User: Here are the sequences of the target, the bacterial sulfurtransferase-like selenium metabolism protein YedF, and of a nanobody designed against it.

Target: MPMPDSETVLLIPRYGMGNAEPDLQLKVMSTYLKLLDENNLLPAIICFYTEGVKLTVEGSPVLDVLQSLEAKGVRIIVCVNCLTYYDLSDKFRVGIECGLTDIIEAQWHASKVLSL

Starting design: QVQLQESGGGLVQAGGSLRLSCAASGNIRDSDRMGWYRQAPGKEREFVASIILDDYTRYADSVKGRFTISRDNAKNTVYLQMNSLKPEDTAVYYCAVEKFILFRPPERETYWGQGTQVTVSS

This is the structural model for those sequences.
Amino acid sequence: MPMPDSETVLLIPRYGMGNAEPDLQLKVMSTYLKLLDENNLLPAIICFYTEGVKLTVEGSPVLDVLQSLEAKGVRIIVCVNCLTYYDLSDKFRVGIECGLTDIIEAQWHASKVLSL
Amino acid sequence: QVQLQESGGGLVQAGGSLRLSCAASGNIRDSDRMGWYRQAPGKEREFVASIILDDYTRYADSVKGRFTISRDNAKNTVYLQMNSLKPEDTAVYYCAVEKFILFRPPERETYWGQGTQVTVSS
């Protein structure tokens, strides 16, 4: 059975991947997560912060794929200060509400950190 | 190890107020979730309120607008201000701390206090 890669942490700071037009950034982010899920390329932790927290709330196109990754053992952590900033606390749908201290701990203890 | 001690419970008439306190010992981070649950006789324990840091709060619908959770991170203490109390609020109130474990099972560890009785008479 495939297991999450204990060495890999993903950081998602934006509502999209890369630097481009917003709809392309979101399309590439959605495809990236879908391909991780379909191919069982499972990071240990995915961290959402700043604008990235919008991917974890009601209306996000990636809720189903994030839930699928979580069911496979991927830990998804989401910055509560960022949810508060955007007034999204009541719309939170996937992951674990955490502080920036938890994101820092993930970064410092991972062997490989990928920022999308 | 986290140890929790509640205080502030008691008997109060409907419409009155009480303030519960819970002092935590051990390693508690500001990002750990602290909260309150309650259990009336013959019922399951139910969520009341929680807080992360000092301003990320959640409340059960039954207590919104009447109860306020707050936290003093320097003292590792969480408070529940209970206003406009109703007989339905009668229960044992439990303090809880939930720690998230990043890299190993269990993913979450929850520590509970002994509980403090709140009784609201009509």

How does the nanobody sit?

Model: All structures and binding outcomes here come from computer prediction, not measurement. Numbering runs sequentially along each chain, without an antibody scheme.

In CDR1, R29 forms salt bridges with target D102 and E105, and R33 with target E97. In CDR2, Y56 and R58 also engage target E97, while I52, L53 and Y56 lie against target V80. CDR3 hydrogen-bonds through its backbone to target R75 and sets F100, L102 and F103 on a largely nonpolar surface including target I45, I77 and I96.

User: The first candidate is K99→R + E107→P. K99 has no stable contact, and E107 rests on target R75 and I96. Is it predicted to at least match the starting design?

Model: Yes, and to surpass it, so both edits carry forward. R99 makes no stable contact either, and P107 keeps only target R75. The contacts don't explain the gain, though proline may stiffen CDR3.

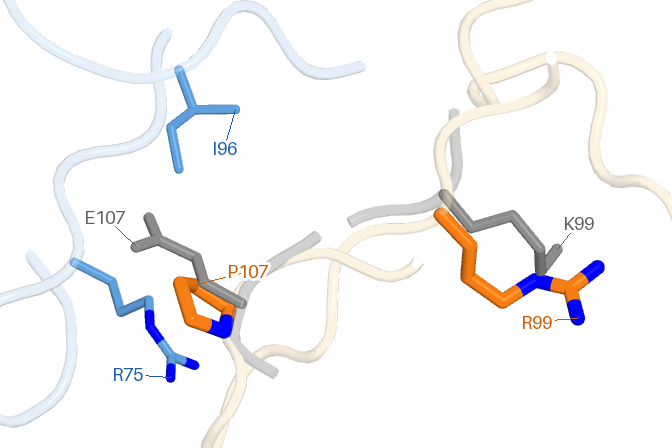
E107→P + K99→R near target R75 and I96, with old side chains gray, new ones orange and target residues blue. The close-ups each come from a single predicted structure, whose polar contacts are dashed; a bond that most other predictions lack is treated as absent in the text.

User: Evaluate L102→F + F103→D against the best design so far. L102 packs against target I45 and E105, and F103 against target V9, A44, I45, A106 and H109. Better, worse or equivalent?

Model: Far worse in prediction, with no reliable placement on the target. Aspartate probably suits that nonpolar patch poorly, and the bulkier F102 may add crowding.

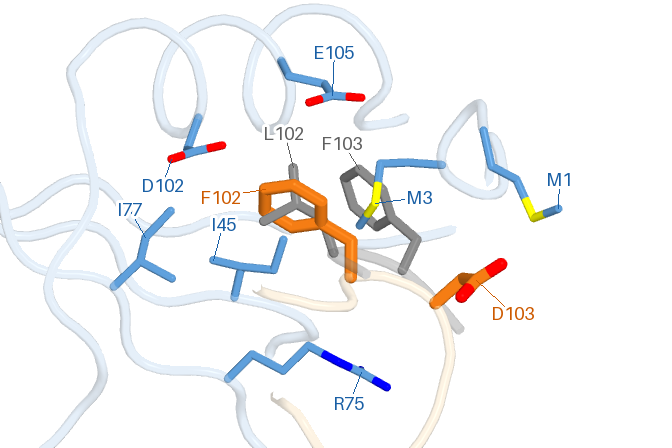
L102→F + F103→D near target I45, R75, D102 and E105.

User: Assume R29→L + R33→K, replacing the arginines paired with target D102, E105 and E97. Is binding predicted to drop?

Model: Yes, steeply, and no convincing binding mode emerges. Leucine cannot form salt bridges, and lysine lacks arginine's reach and broad hydrogen-bonding head. Either could matter.

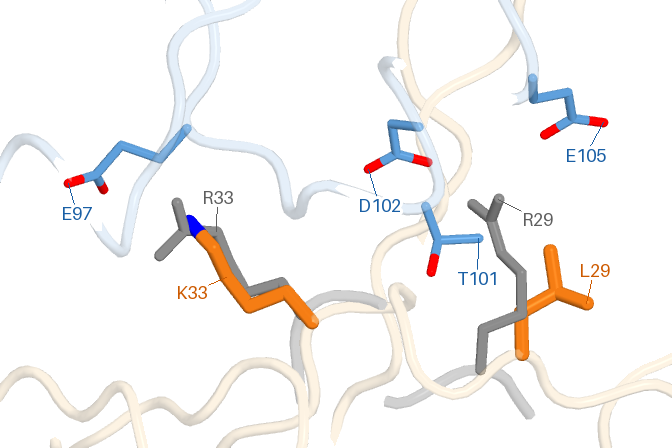
R29→L + R33→K near target E97, D102 and E105.

User: L53 now only grazes target V80 and N81, and binder P106 grazes target R75. Would L53→I + P106→T likely compromise the hold?

Model: Yes, it is predicted to weaken. Both new residues graze the same partners, but a backbone hydrogen bond to target R75 passes from binder I101 to binder P105. Losing the proline may reshape the loop.

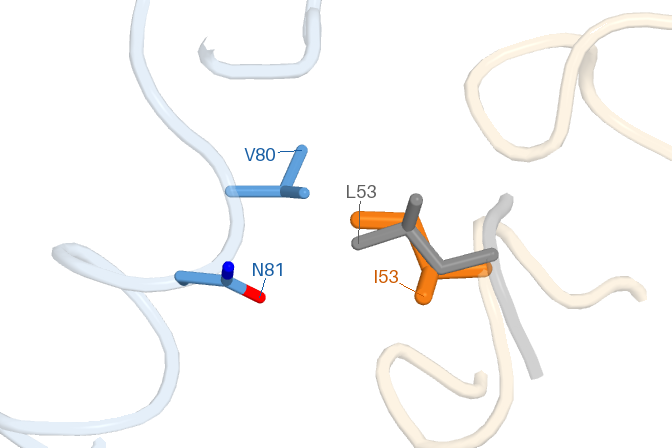
L53→I beside target V80 and N81.

User: L53→D + F103→M changes that same peripheral leucine and the ring on the patch around target I45. Should it equal the best design so far?

Model: No, it is predicted to fall far short. D53 only brushes target N81, M103 retains just target I45, and binder P107 leaves target R75. Methionine probably covers the patch less fully than a ring, and aspartate may be unwelcome near target V80.

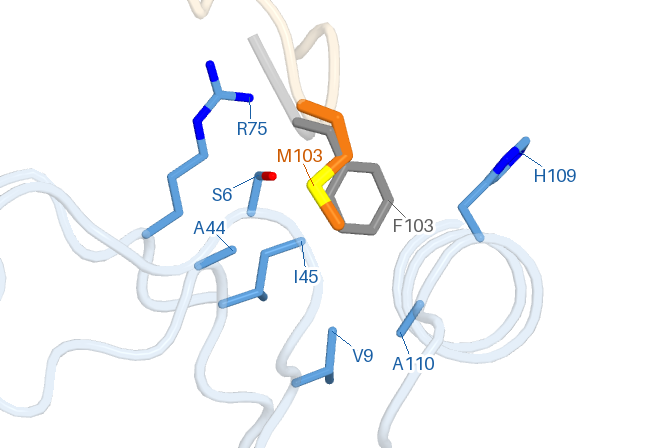
F103→M near target V9, A44, I45 and H109.

User: How does L53→R + R58→I compare? L53 is peripheral, while R58 bridges to target E97 and hydrogen-bonds to the backbone of target S89.

Model: It is predicted to be a much worse binder, and its position is uncertain. Isoleucine can make neither polar link, and an arginine at binder position 53 evidently doesn't compensate.

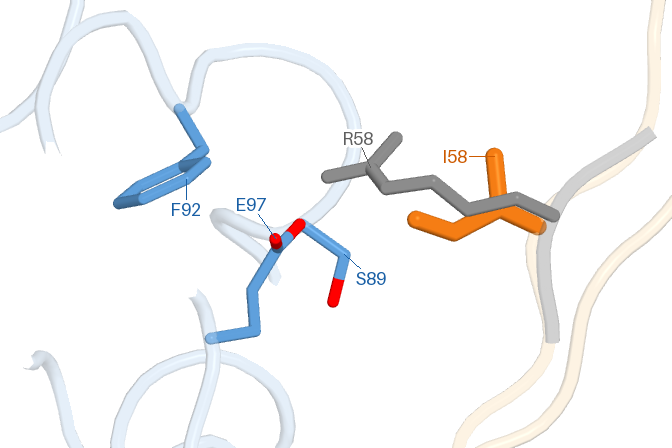
R58→I near target S89, F92 and E97.

User: Suppose those same residues become L53→S + R58→Y. Does predicted binding fall?

Model: Yes, sharply, again without a trustworthy fit. Tyrosine can donate a hydrogen bond but offers target E97 no positive charge. That is a plausible cause, although the serine may contribute.

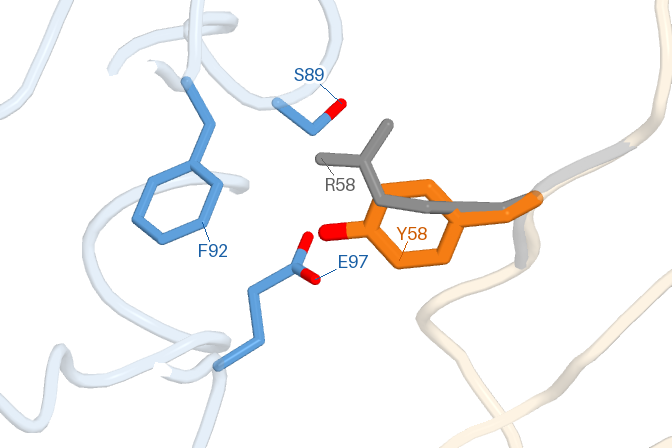
R58→Y near target S89, F92 and E97, with the variant overlaid on the earlier design's pose.

User: S31 lightly touches target G99, T101 and D102. L102 lies on target I45 and E105, its backbone bonded to target R75. Would S31→R + L102→Y loosen the hold?

Model: Yes, a large loss is predicted, with no dependable docking. Both edits add bulk where room may be limited. Both candidates with a ring at binder position 102 fare badly, though neither isolates it.

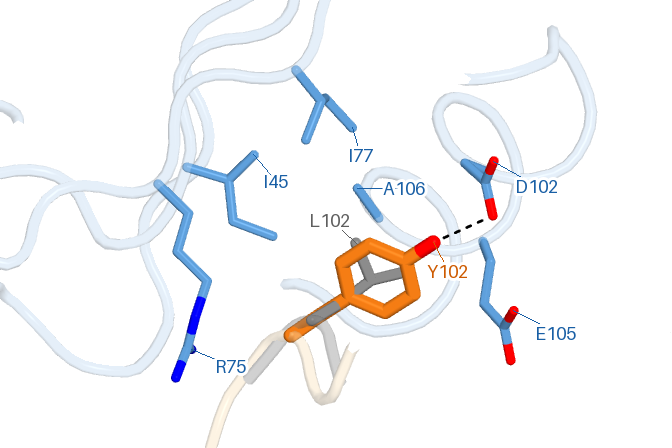
L102→Y near target I45, R75, D102 and E105.

User: I101 bonds to target R75 through its backbone, and P107 leans on that arginine. Does I101→T + P107→I clear the bar set by the best design so far?

Model: No, the prediction puts it far below, with no clear placement. Threonine keeps the same backbone groups, so the cause may be a change in loop shape, perhaps from removing proline.

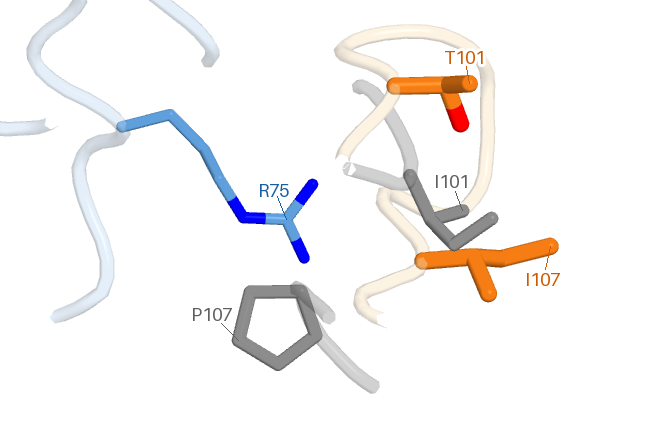
P107→I + I101→T near target R75, with the variant superposed on the earlier design's pose.

User: Evaluate F100→L + R104→G. F100 sits on target I96 and C98, and R104 makes a backbone hydrogen bond to target R75. Better, worse or equivalent?

Model: A better binder in prediction, so it becomes the best design so far. L100 gives up target C98 but packs against target R75, I77, I96 and D102, and G104 keeps the backbone bond. Leucine may nestle in more easily, while glycine may ease the turn or remove repulsion from target R75.

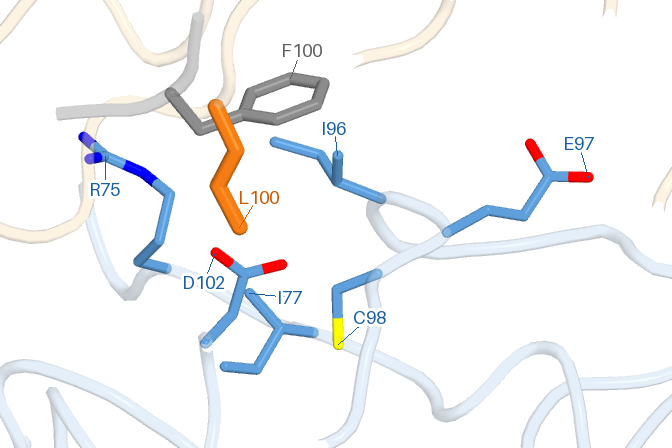
F100→L among target R75, I77, I96, C98 and D102.

User: Assume F103→L + G104→A on that design. F103 now covers target E7, A44, I45 and H109, and G104 bonds to target R75. Is binding expected to drop?

Model: Yes, a steep drop is predicted. L103 holds only target I45, and A104 merely brushes target R75. Binder L100 also loses target R75, and binder R108 loses target I96. Reduced coverage and a less pliable turn could both contribute.

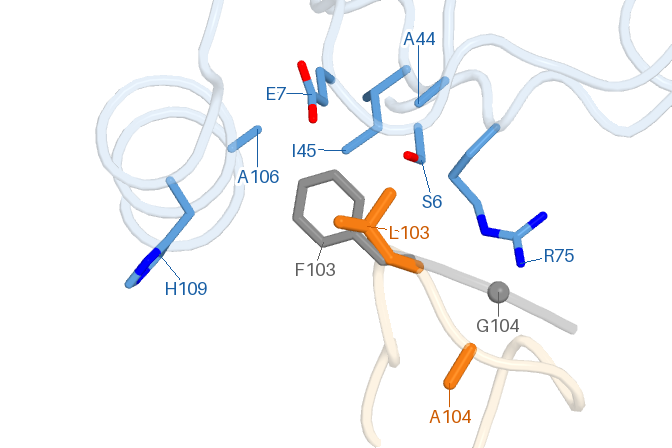
F103→L + G104→A near target A44, I45, R75 and H109.

User: Would F103→G + R108→D compromise the hold? It replaces that same ring and the arginine resting on target I96.

Model: Yes, severely in the prediction. G103 makes a backbone bond to target E105, D108 bridges to target R75, and binder L102 gains target R75 and D102. However, binder L100 leaves target R75 and I77, and binder S31 loses its hydrogen bond to target D102. The new links apparently cannot replace the lost packing.

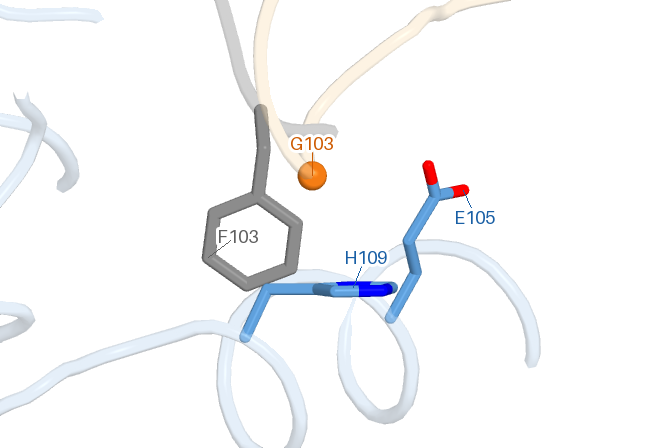
F103→G near target E105 and H109, with the old binder overlaid on the new pose.

User: R58→T + L102→V shortens the arginine linking target S89 and E97, and the leucine on target I45 and E105. Is it expected to be at least as good?

Model: No, it is predicted to fall short. T58 makes no lasting contact. V102 keeps the backbone bond to target R75 but packs on target D102, E105 and A106, leaving I45. Neighbouring contacts shift too, and binder S31 loses its hydrogen bond. The missing salt bridge to target E97 is a likely cost.

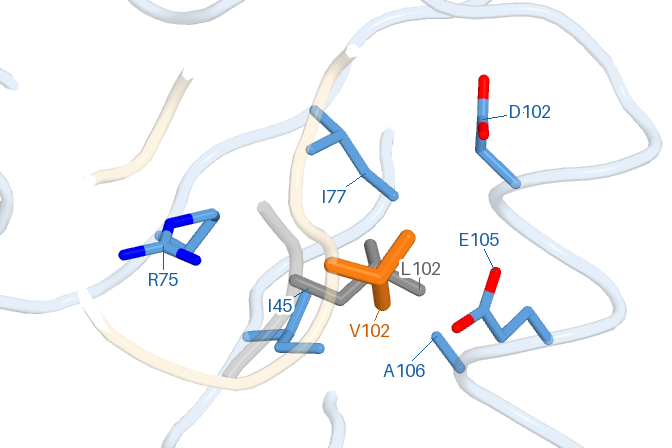
L102→V near target I45, R75, D102, E105 and A106.

User: How about R58→K + L100→W? R58 holds target S89 and E97, and L100 touches target R75, I77, I96 and D102.

Model: The prediction is a far worse binder. K58 keeps the salt bridge but not the bond to target S89. W100 packs on target I77, I96 and C98, while binder F103 loses target A44 and binder P107 loses target R75. Tryptophan may displace the loop, and charge alone may not suffice at binder position 58.

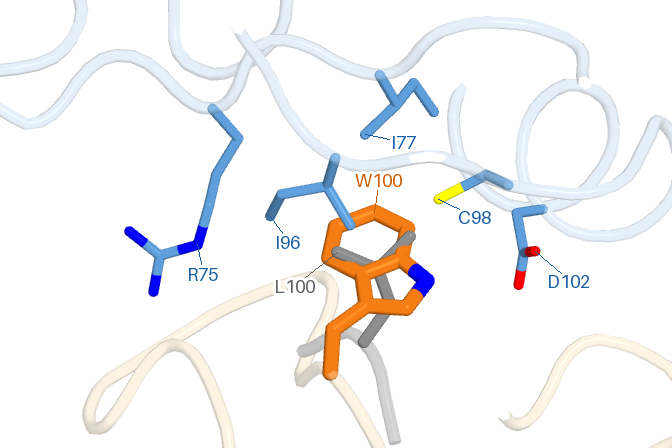
L100→W among target R75, I77, I96, C98 and D102.

User: Assume R33→L + Y56→A. Both old residues bond to target E97, and Y56 also lies across target V80, L83 and S89. Does predicted binding decline?

Model: Yes, greatly. L33 finds no stable partner, A56 retains only target V80, and binder I52 slips off target E97. Stripping both polar partners and packing from that glutamate probably explains it.

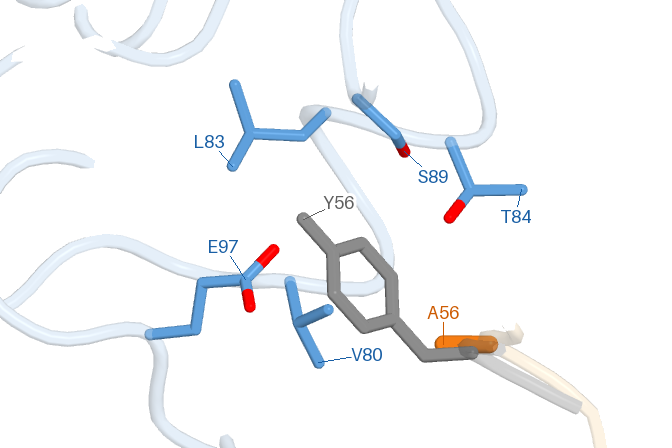
Y56→A near target V80, L83, S89 and E97.

User: Would L100→E + F103→Y weaken the hold? L100 sits among target R75, I77, I96 and D102, and F103 on target E7, A44, I45 and H109.

Model: Yes, a much weaker hold is predicted. Binder E100 bridges to target R75 and still touches target I96. Y103 packs on target I45, E105, A106 and H109, hydrogen-bonding to the A106 backbone. But binder L102 and G104 lose their backbone bonds to target R75, and binder S31 its bond to target D102. The new polar groups may pull the loop out of position.

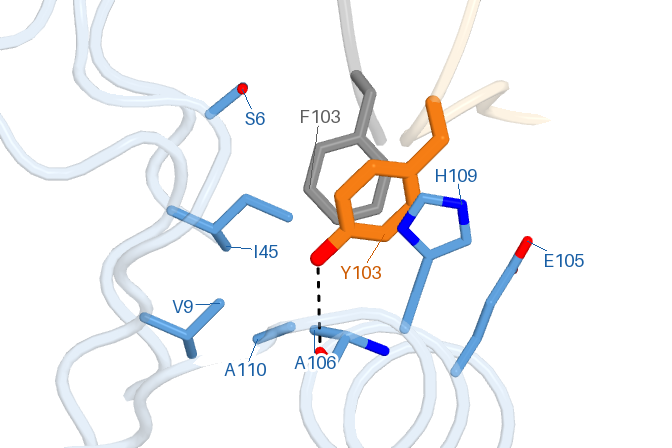
F103→Y near target I45, E105, A106 and H109.

User: Which design comes out best overall?

Model: The one carrying K99→R + E107→P + F100→L + R104→G. It is predicted to bind far better than the start, with moderate confidence in the modelled interface.

Final design: QVQLQESGGGLVQAGGSLRLSCAASGNIRDSDRMGWYRQAPGKEREFVASIILDDYTRYADSVKGRFTISRDNAKNTVYLQMNSLKPEDTAVYYCAVERLILFGPPPRETYWGQGTQVTVSS

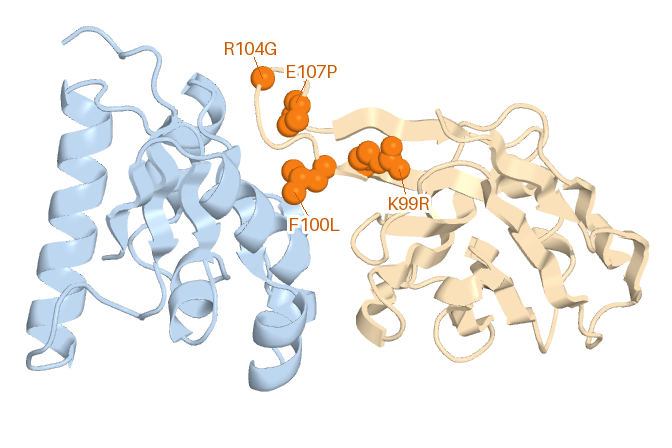
The whole final complex, with the target pale blue, the binder pale orange and side chains that differ from the start as orange spheres.

User: What does this target want from a binder?

Model: Every candidate pairs two edits, so individual preferences are inferences. The predictions favor binder R29 facing target D102 and E105, a small S31 beside it, and R33, Y56 and R58 around target E97.

In CDR3, they favor leucine at 100 against target I77 and I96, leucine at 102 and phenylalanine at 103 over target I45, and backbone hydrogen bonds from 101, 102 and 104 to target R75. Glycine at 104 and prolines at 106 and 107 may support that shape.

They disfavor replacing the arginines that face acidic residues, even with lysine, putting tryptophan at binder position 100 or rings at 102, shrinking F103, and trading nonpolar packing for a salt bridge to target R75.